# Designing a nanobody against calmodulin-like protein 1

The target is calmodulin-like protein 1: MAEAHNLTDGQISEFKEAFALFDKDGDGTITTDELGVVMRSLGQNPTEAELQEMITEVDTDGNGTIDFKEFVNLMAKKMKETDTEEELREAFKVFDKDGNGYISAAELRHVMTNLGEKLTEEEVDAMIKEADTDGDGQVDYNEFVKMMINVK

The starting nanobody, numbered sequentially along its chain, is: QVQLVESGGGLAQAGGSLRLSCAASGRDPWIFARAWFRQPPGKEREFVAAGNWLLGKTYYADSVKGRFTISRDNAKNTVYLQMNSLKPEDTAVYYCAAGRLDYVYEPEDYDYWGQGTQVTVSS

Predicted complex (target, then binder):
Amino acid sequence: MAEAHNLTDGQISEFKEAFALFDKDGDGTITTDELGVVMRSLGQNPTEAELQEMITEVDTDGNGTIDFKEFVNLMAKKMKETDTEEELREAFKVFDKDGNGYISAAELRHVMTNLGEKLTEEEVDAMIKEADTDGDGQVDYNEFVKMMINVK
Amino acid sequence: QVQLVESGGGLAQAGGSLRLSCAASGRDPWIFARAWFRQPPGKEREFVAAGNWLLGKTYYADSVKGRFTISRDNAKNTVYLQMNSLKPEDTAVYYCAAGRLDYVYEPEDYDYWGQGTQVTVSS
């Protein structure tokens, strides 16, 4: 597995301290049951579904344990996803004057242009048509952001 | 649909440089991330570098940080990997990839792949 994460030494040290609190035997592992607790102690809030996906990804042997390297990789992925999603939501939120999670299609087009991508009018319309499933001219930008990030 | 074609691979001496190119044709408006992966002989494909051009972020594997630079020429829809200070360990087939903004480090997260270009670095 690639060692490609953008974590600082300070972040890795913080992760090691949190991980160590649950590595009671000192064998370098925690149980899969403890994953959520450790992540929440570090300021993450994974859903139960996300936790199950993470456990399935790393516990290929089914032995119920996670080593520190696997934990760091899971944290790096979760933190990057959260960072990207939050940046996109904040860009759209500027136009959500009512705070209801919706913006107009025209405002969505404006945001996409401001983010620096030269999309054609036809391309933007296709994205909006995909996002505006009700056809009411209002786009649920929380769902739109998820479409931009996660097609798995 | 998007098609990716790598070029620029070949033989290099240790300490030398190469620049790989990844030209994209076709359009998919949901694709904002471009990346390079490599597959060393007898090993699994591993992450090298990625760019999220919508948010202006770049990412590098620790093994290449400071030596490799990913860049994009948006007018040509082409992504580059400038590889400096090459080492024999950099020998691999290099693949470019394109995908959405998620999980930049995992090959499973990318929708489109090139055919690969061989890079061989001799000592």

All structures and effects on binding described here are computed predictions, not measurements.

## CDR2 and CDR3

The first candidate carries two nanobody mutations, L to P at position 54 in CDR2 and D to K at position 102 in CDR3. The old residues have no assignable contacts, because the starting design cannot be placed reliably on the target. The pair comes out ahead in the prediction and becomes the working design. P54 rests against the target's L115 and E117, and K102 against its I149. Proline may stiffen the loop, and lysine may suit an acidic target better than aspartate, but their contributions cannot be separated.

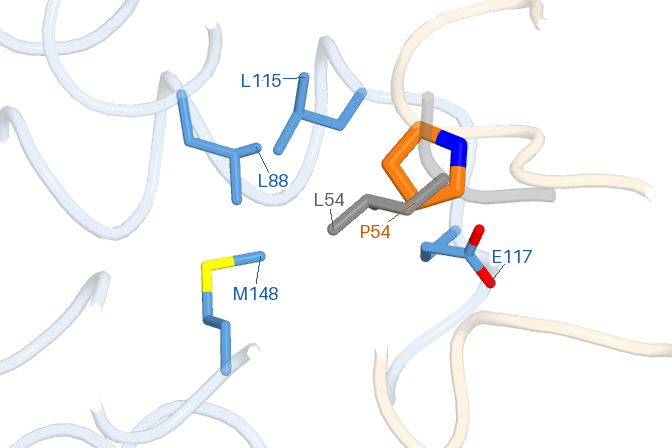
L to P at position 54 near target L88, L115, E117 and M148, with the old side chain gray, the new one orange and target residues blue. In every panel, a dashed line is a polar contact in that particular model; the text goes by what most predictions agree on, which may be fewer bonds.

Next comes N to E at position 52 in CDR2, where the asparagine only grazes the target's T84. This candidate ranks higher, and the mutation is kept. E52 forms a salt bridge with target K80, which also gains a hydrogen bond to the backbone of the nanobody's K102. The charge pairing probably outweighs the contacts lost by nanobody L55 and E106.

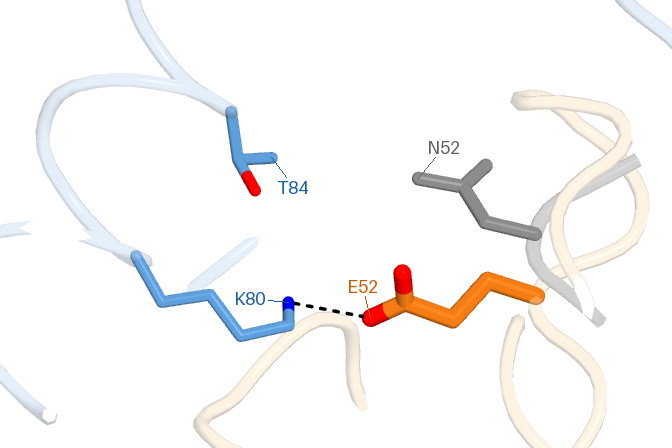
N to E at position 52, with target K80 and T84.

In CDR3, R to L at position 100 replaces an arginine that hydrogen-bonds to the backbone of target M147 and lies along I149 and N150. The ranking is essentially unchanged, so R100 stays. Leucine gives up the hydrogen bond but touches target M148, I149 and N150, suggesting that nonpolar contact serves about as well here.

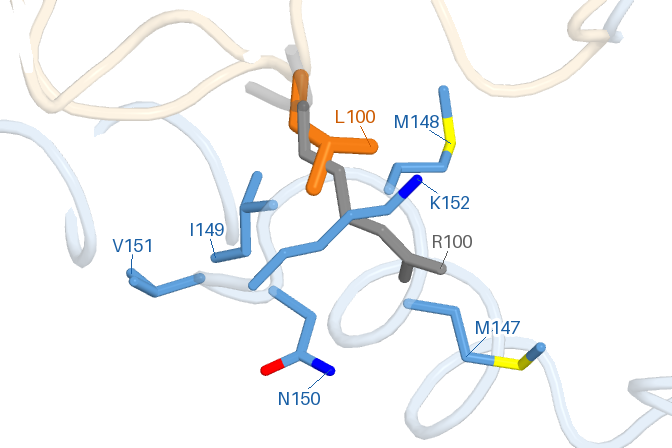
R to L at position 100, with target residues M147 through K152.

The mutation V to P at position 104 alters a CDR3 residue that leans on target K80. It comes out ahead in the prediction and joins the working design. Proline keeps that contact, while its neighbors adjust. Nanobody K102 trades its backbone hydrogen bond to K80 for one to the backbone of target I149, D109 forms a salt bridge with target K77, and L55 regains contact with target T84. Proline's ring may hold CDR3 in a shape that fits this surface.

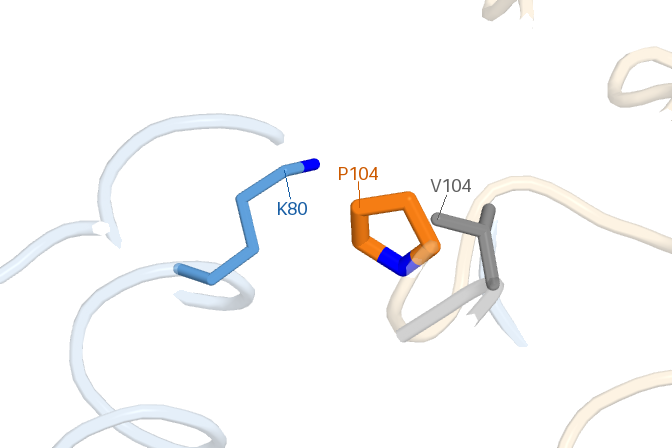
V to P at position 104, with target K80.

Back in CDR2, P to R at position 54 replaces the ring that sits against target L115 and E117. The candidate ranks far lower and is set aside. Arginine makes plausible contacts: a salt bridge with target E123, packing against L119 and a backbone hydrogen bond with G116. However, nanobody F32 loses target E117, L55 loses T84, and framework R72 loses its hydrogen bond to G116. The new interactions seem to come at the expense of the surrounding fit.

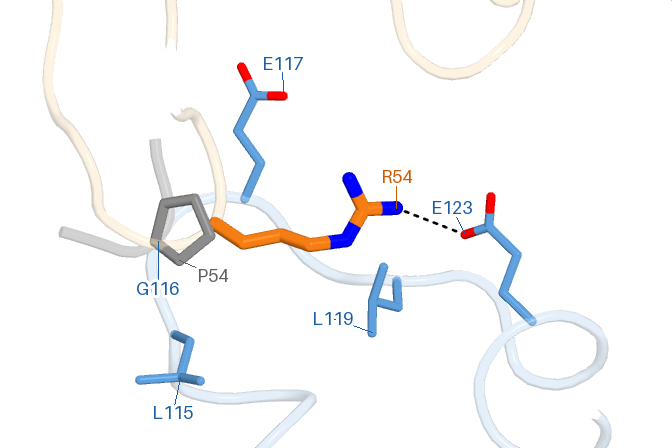
P to R at position 54, with target L115, G116, E117, L119 and E123.

Also in CDR2, Y to M at position 59 replaces a tyrosine that just brushes target K80. The prediction comes out about level, and Y59 is retained. Methionine makes no lasting contact, so this position probably contributes little, although nanobody Y103 picks up a hydrogen bond to target N6.

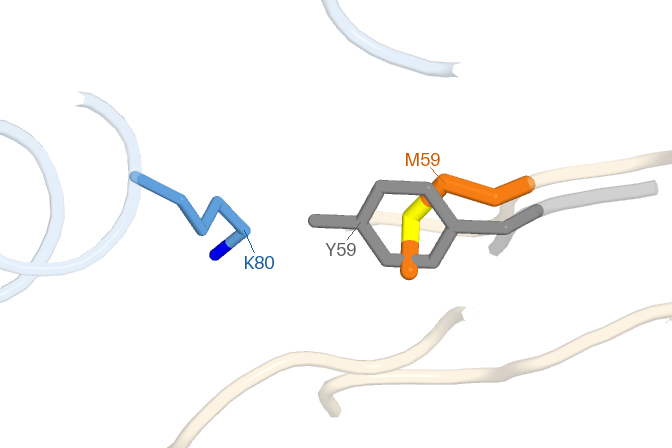
Y to M at position 59, with target K80.

## CDR3 and its surroundings

The nanobody's L101 nestles against target T84, M148 and I149 and shares a backbone hydrogen bond with M148. With L to I at position 101, the candidate comes out behind in the prediction, so leucine stays. Isoleucine keeps the hydrogen bond and the I149 contact but no longer packs against T84 or M148. Neighboring R100 and K102 also lose contacts with I149, though they find other partners. Branching closer to the backbone apparently fits this site less well, even at the same size and similar hydrophobicity.

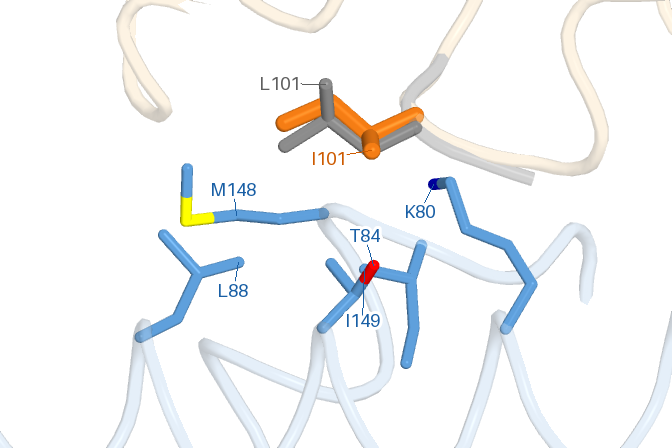
L to I at position 101, with target T84, L88, M148 and I149.

The next candidate combines P to L at position 54 with K to G at position 102. The proline touches target L115 and E117, while the lysine touches N150 and bonds to I149 backbone to backbone. The combination ranks lower and is dropped. L54 keeps proline's partners, but the backbone of G102 bonds to target K80 instead. Nanobody L101 loses its packing against M148, and framework N74 its hydrogen bond to G116. Both mutations add flexibility, so either could be loosening the fit.

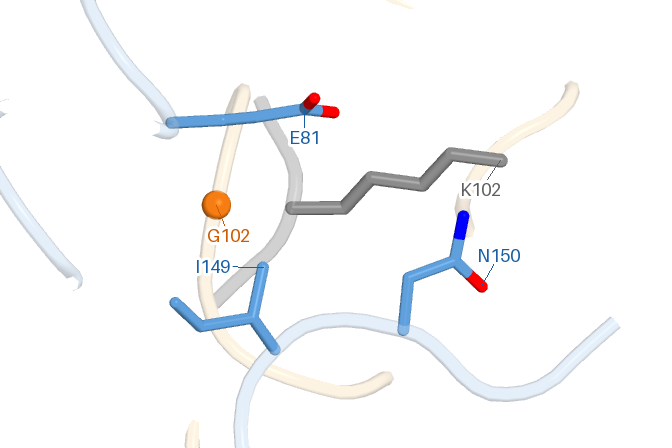
K to G at position 102, with target E81, I149 and N150.

K to F at position 102 is then paired with Y to Q at position 103. Beside the lysine's contacts with target I149 and N150, the tyrosine lies across target A76, K77 and K80. This candidate comes out behind in the prediction and is not adopted. F102 touches target E81 and I149 through V151, and its backbone bonds to K80. Q103 touches and hydrogen-bonds to K77 alone, and nanobody D109 loses its salt bridge there. Reduced coverage of that helix may be the cost, but neither mutation is tested separately.

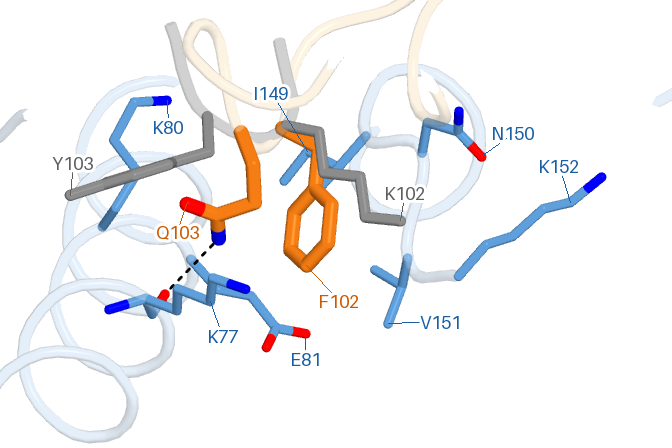
K to F at position 102 and Y to Q at position 103, with target K77, K80, E81 and I149 through K152.

E to D at position 106 shortens a side chain that makes only glancing contact with target M1, E3, N73 and K77. The candidate ranks about the same, and E106 remains. Aspartate forms a salt bridge with target K77 but also approaches the negatively charged target E57, and nanobody K102 loses its backbone bond to I149. The gain and the costs may cancel.

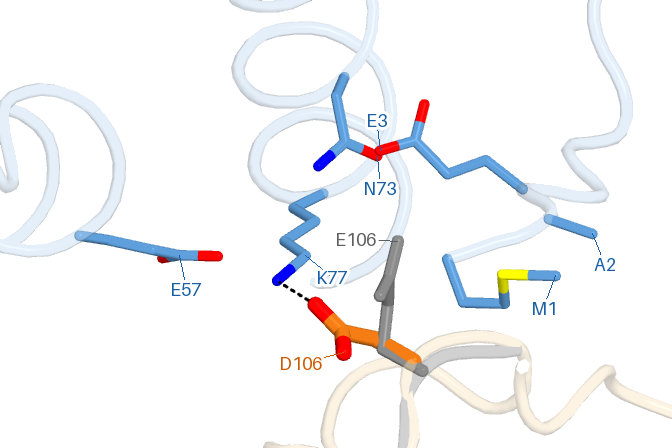
E to D at position 106, with target M1, E3, E57, N73 and K77.

## The hydrophobic surface around M148

Another candidate joins W to N at position 30 in CDR1 with Y to N at position 105 in CDR3. The tryptophan lies among target M127, E130, F144, M147 and M148 and hydrogen-bonds to E130, while the tyrosine touches target H5. The pair falls far behind in the prediction and is discarded. No reliable placement on the target remains. Losing a large aromatic group from a methionine-rich pocket is the likelier cause, though a contribution from position 105 cannot be excluded.

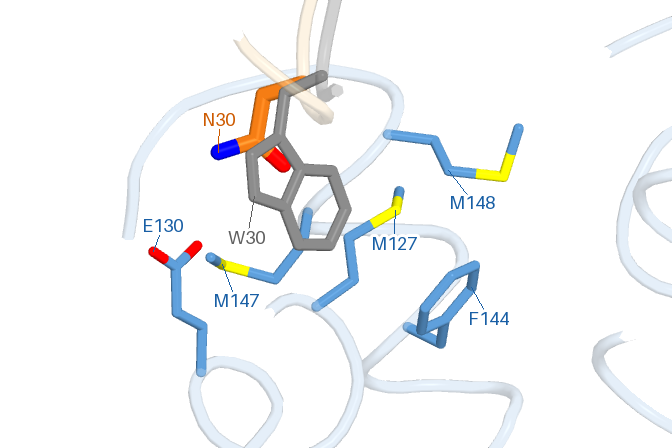
W to N at position 30, overlaid on the earlier design's pose, with target M127, E130, F144, M147 and M148.

P to W at position 54 and K to Q at position 102 again replace the residues facing target L115 and E117, and I149 and N150, respectively. The result ranks lower, leaving the working design as it is. W54 reaches target L88, V111, M112, L115 and M148, while Q102 keeps the I149 backbone bond and adds a hydrogen bond to N150. Yet nanobody F32, L55 and R72 lose the same contacts as with arginine at 54. A bulky residue may displace its neighbors, although the lost charge at 102 could also matter.

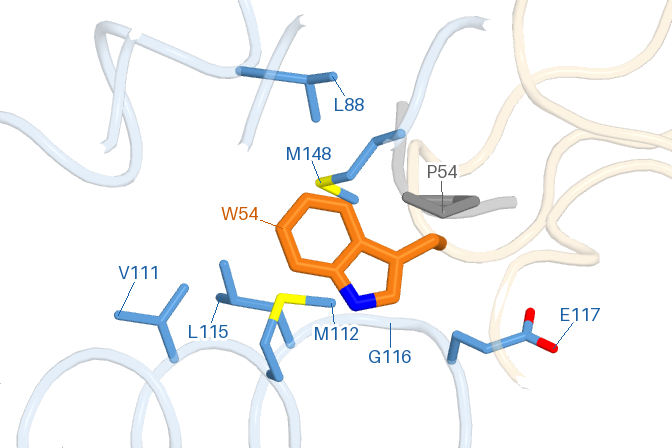
P to W at position 54, with target L88, V111, M112, L115, E117 and M148.

Those same two residues change with P to L at position 54 and K to F at position 102. This candidate ranks far lower and is also dropped. L54 touches target L115 and M148, and F102 touches only E81. Nanobody E52 loses its salt bridge to target K80, which now lies near the like-charged nanobody K57, and R72 loses its bond to G116. The earlier L54 candidate with G102 falls less far, suggesting that phenylalanine is the more disruptive choice in this setting.

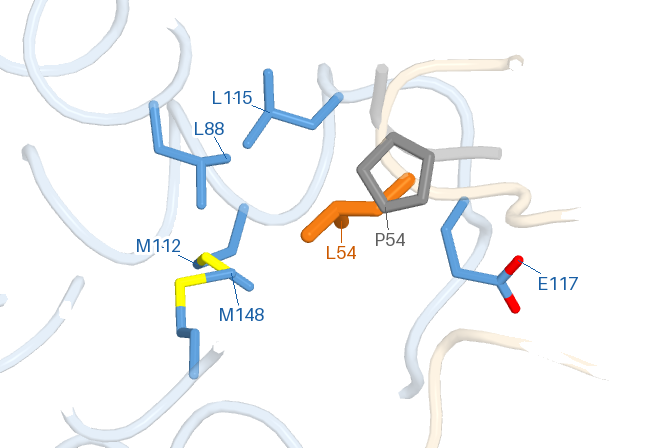
P to L at position 54, with target L88, M112, L115, E117 and M148.

In CDR1, I to V at position 31 trims a residue that skims target E117. The ranking hardly moves, and I31 is kept. Valine has no persistent target contact, consistent with a peripheral position.

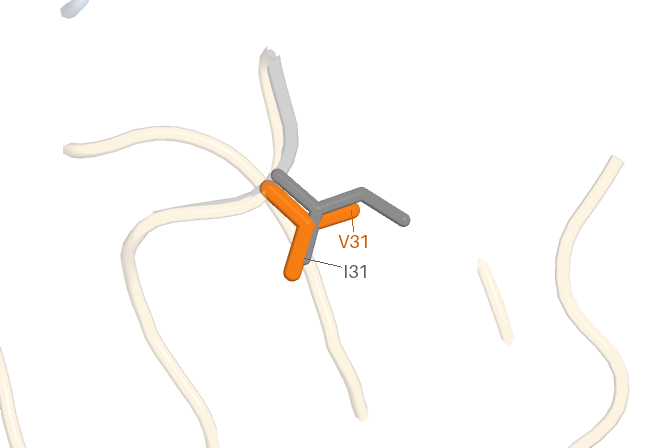
I to V at position 31, with no target residue close enough to be drawn.

F to D at position 32 replaces a CDR1 ring that presses against target M112, E117 and M148. The candidate comes out far behind in the prediction, so F32 stays. The nanobody can no longer be positioned with confidence. Aspartate probably both removes hydrophobic packing and puts a negative charge beside methionines and the acidic E117.

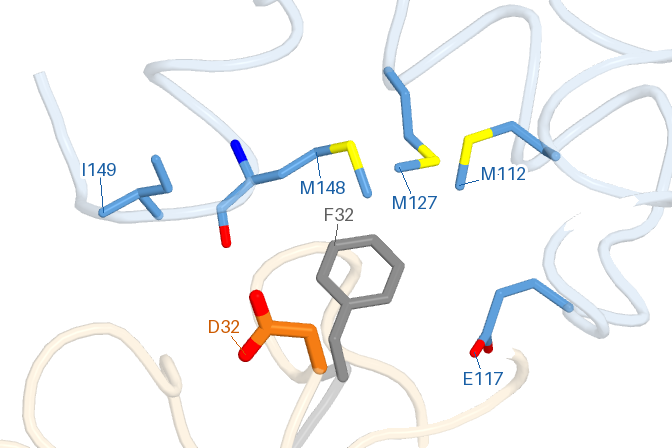
F to D at position 32, overlaid on the earlier design's pose, with target M112, E117, M127, M148 and I149.

## What the target wants from a binder

The best design overall carries N to E at position 52, L to P at position 54, D to K at position 102 and V to P at position 104. It ranks far higher than the start and has a confidently predicted interface.

Its sequence is: QVQLVESGGGLAQAGGSLRLSCAASGRDPWIFARAWFRQPPGKEREFVAAGEWPLGKTYYADSVKGRFTISRDNAKNTVYLQMNSLKPEDTAVYYCAAGRLKYPYEPEDYDYWGQGTQVTVSS

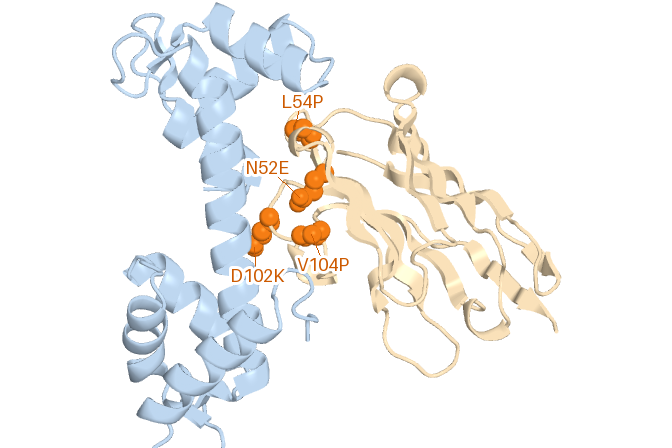
The final complex, with the target pale blue, the nanobody pale orange and side chains that differ from the start as orange spheres.

The predictions favor large hydrophobic side chains on the target's methionine-rich surface, supplied by nanobody W30, F32 and L101. The evidence is direct for F32 and for leucine over isoleucine at 101, while W30 is changed only in a pair.

Around that core, they favor complementary charges, especially nanobody E52 against target K80. The modelled complex also pairs nanobody D109 with target K77, K57 with E87, R27 with E123 and R72 with E117, though these nanobody positions are never mutated.

Proline is favored at nanobody positions 54 and 104, plausibly for loop shape. Every candidate replacing P54 loses a framework hydrogen bond to target G116. K102 and Y103 appear worth keeping, although they are tested only in combinations. Positions 31, 59, 100 and 106 tolerate the substitutions tried.

The predictions argue against small polar or charged residues in the hydrophobic core, and against long or bulky side chains at 54 that gain contacts while their neighbors lose them.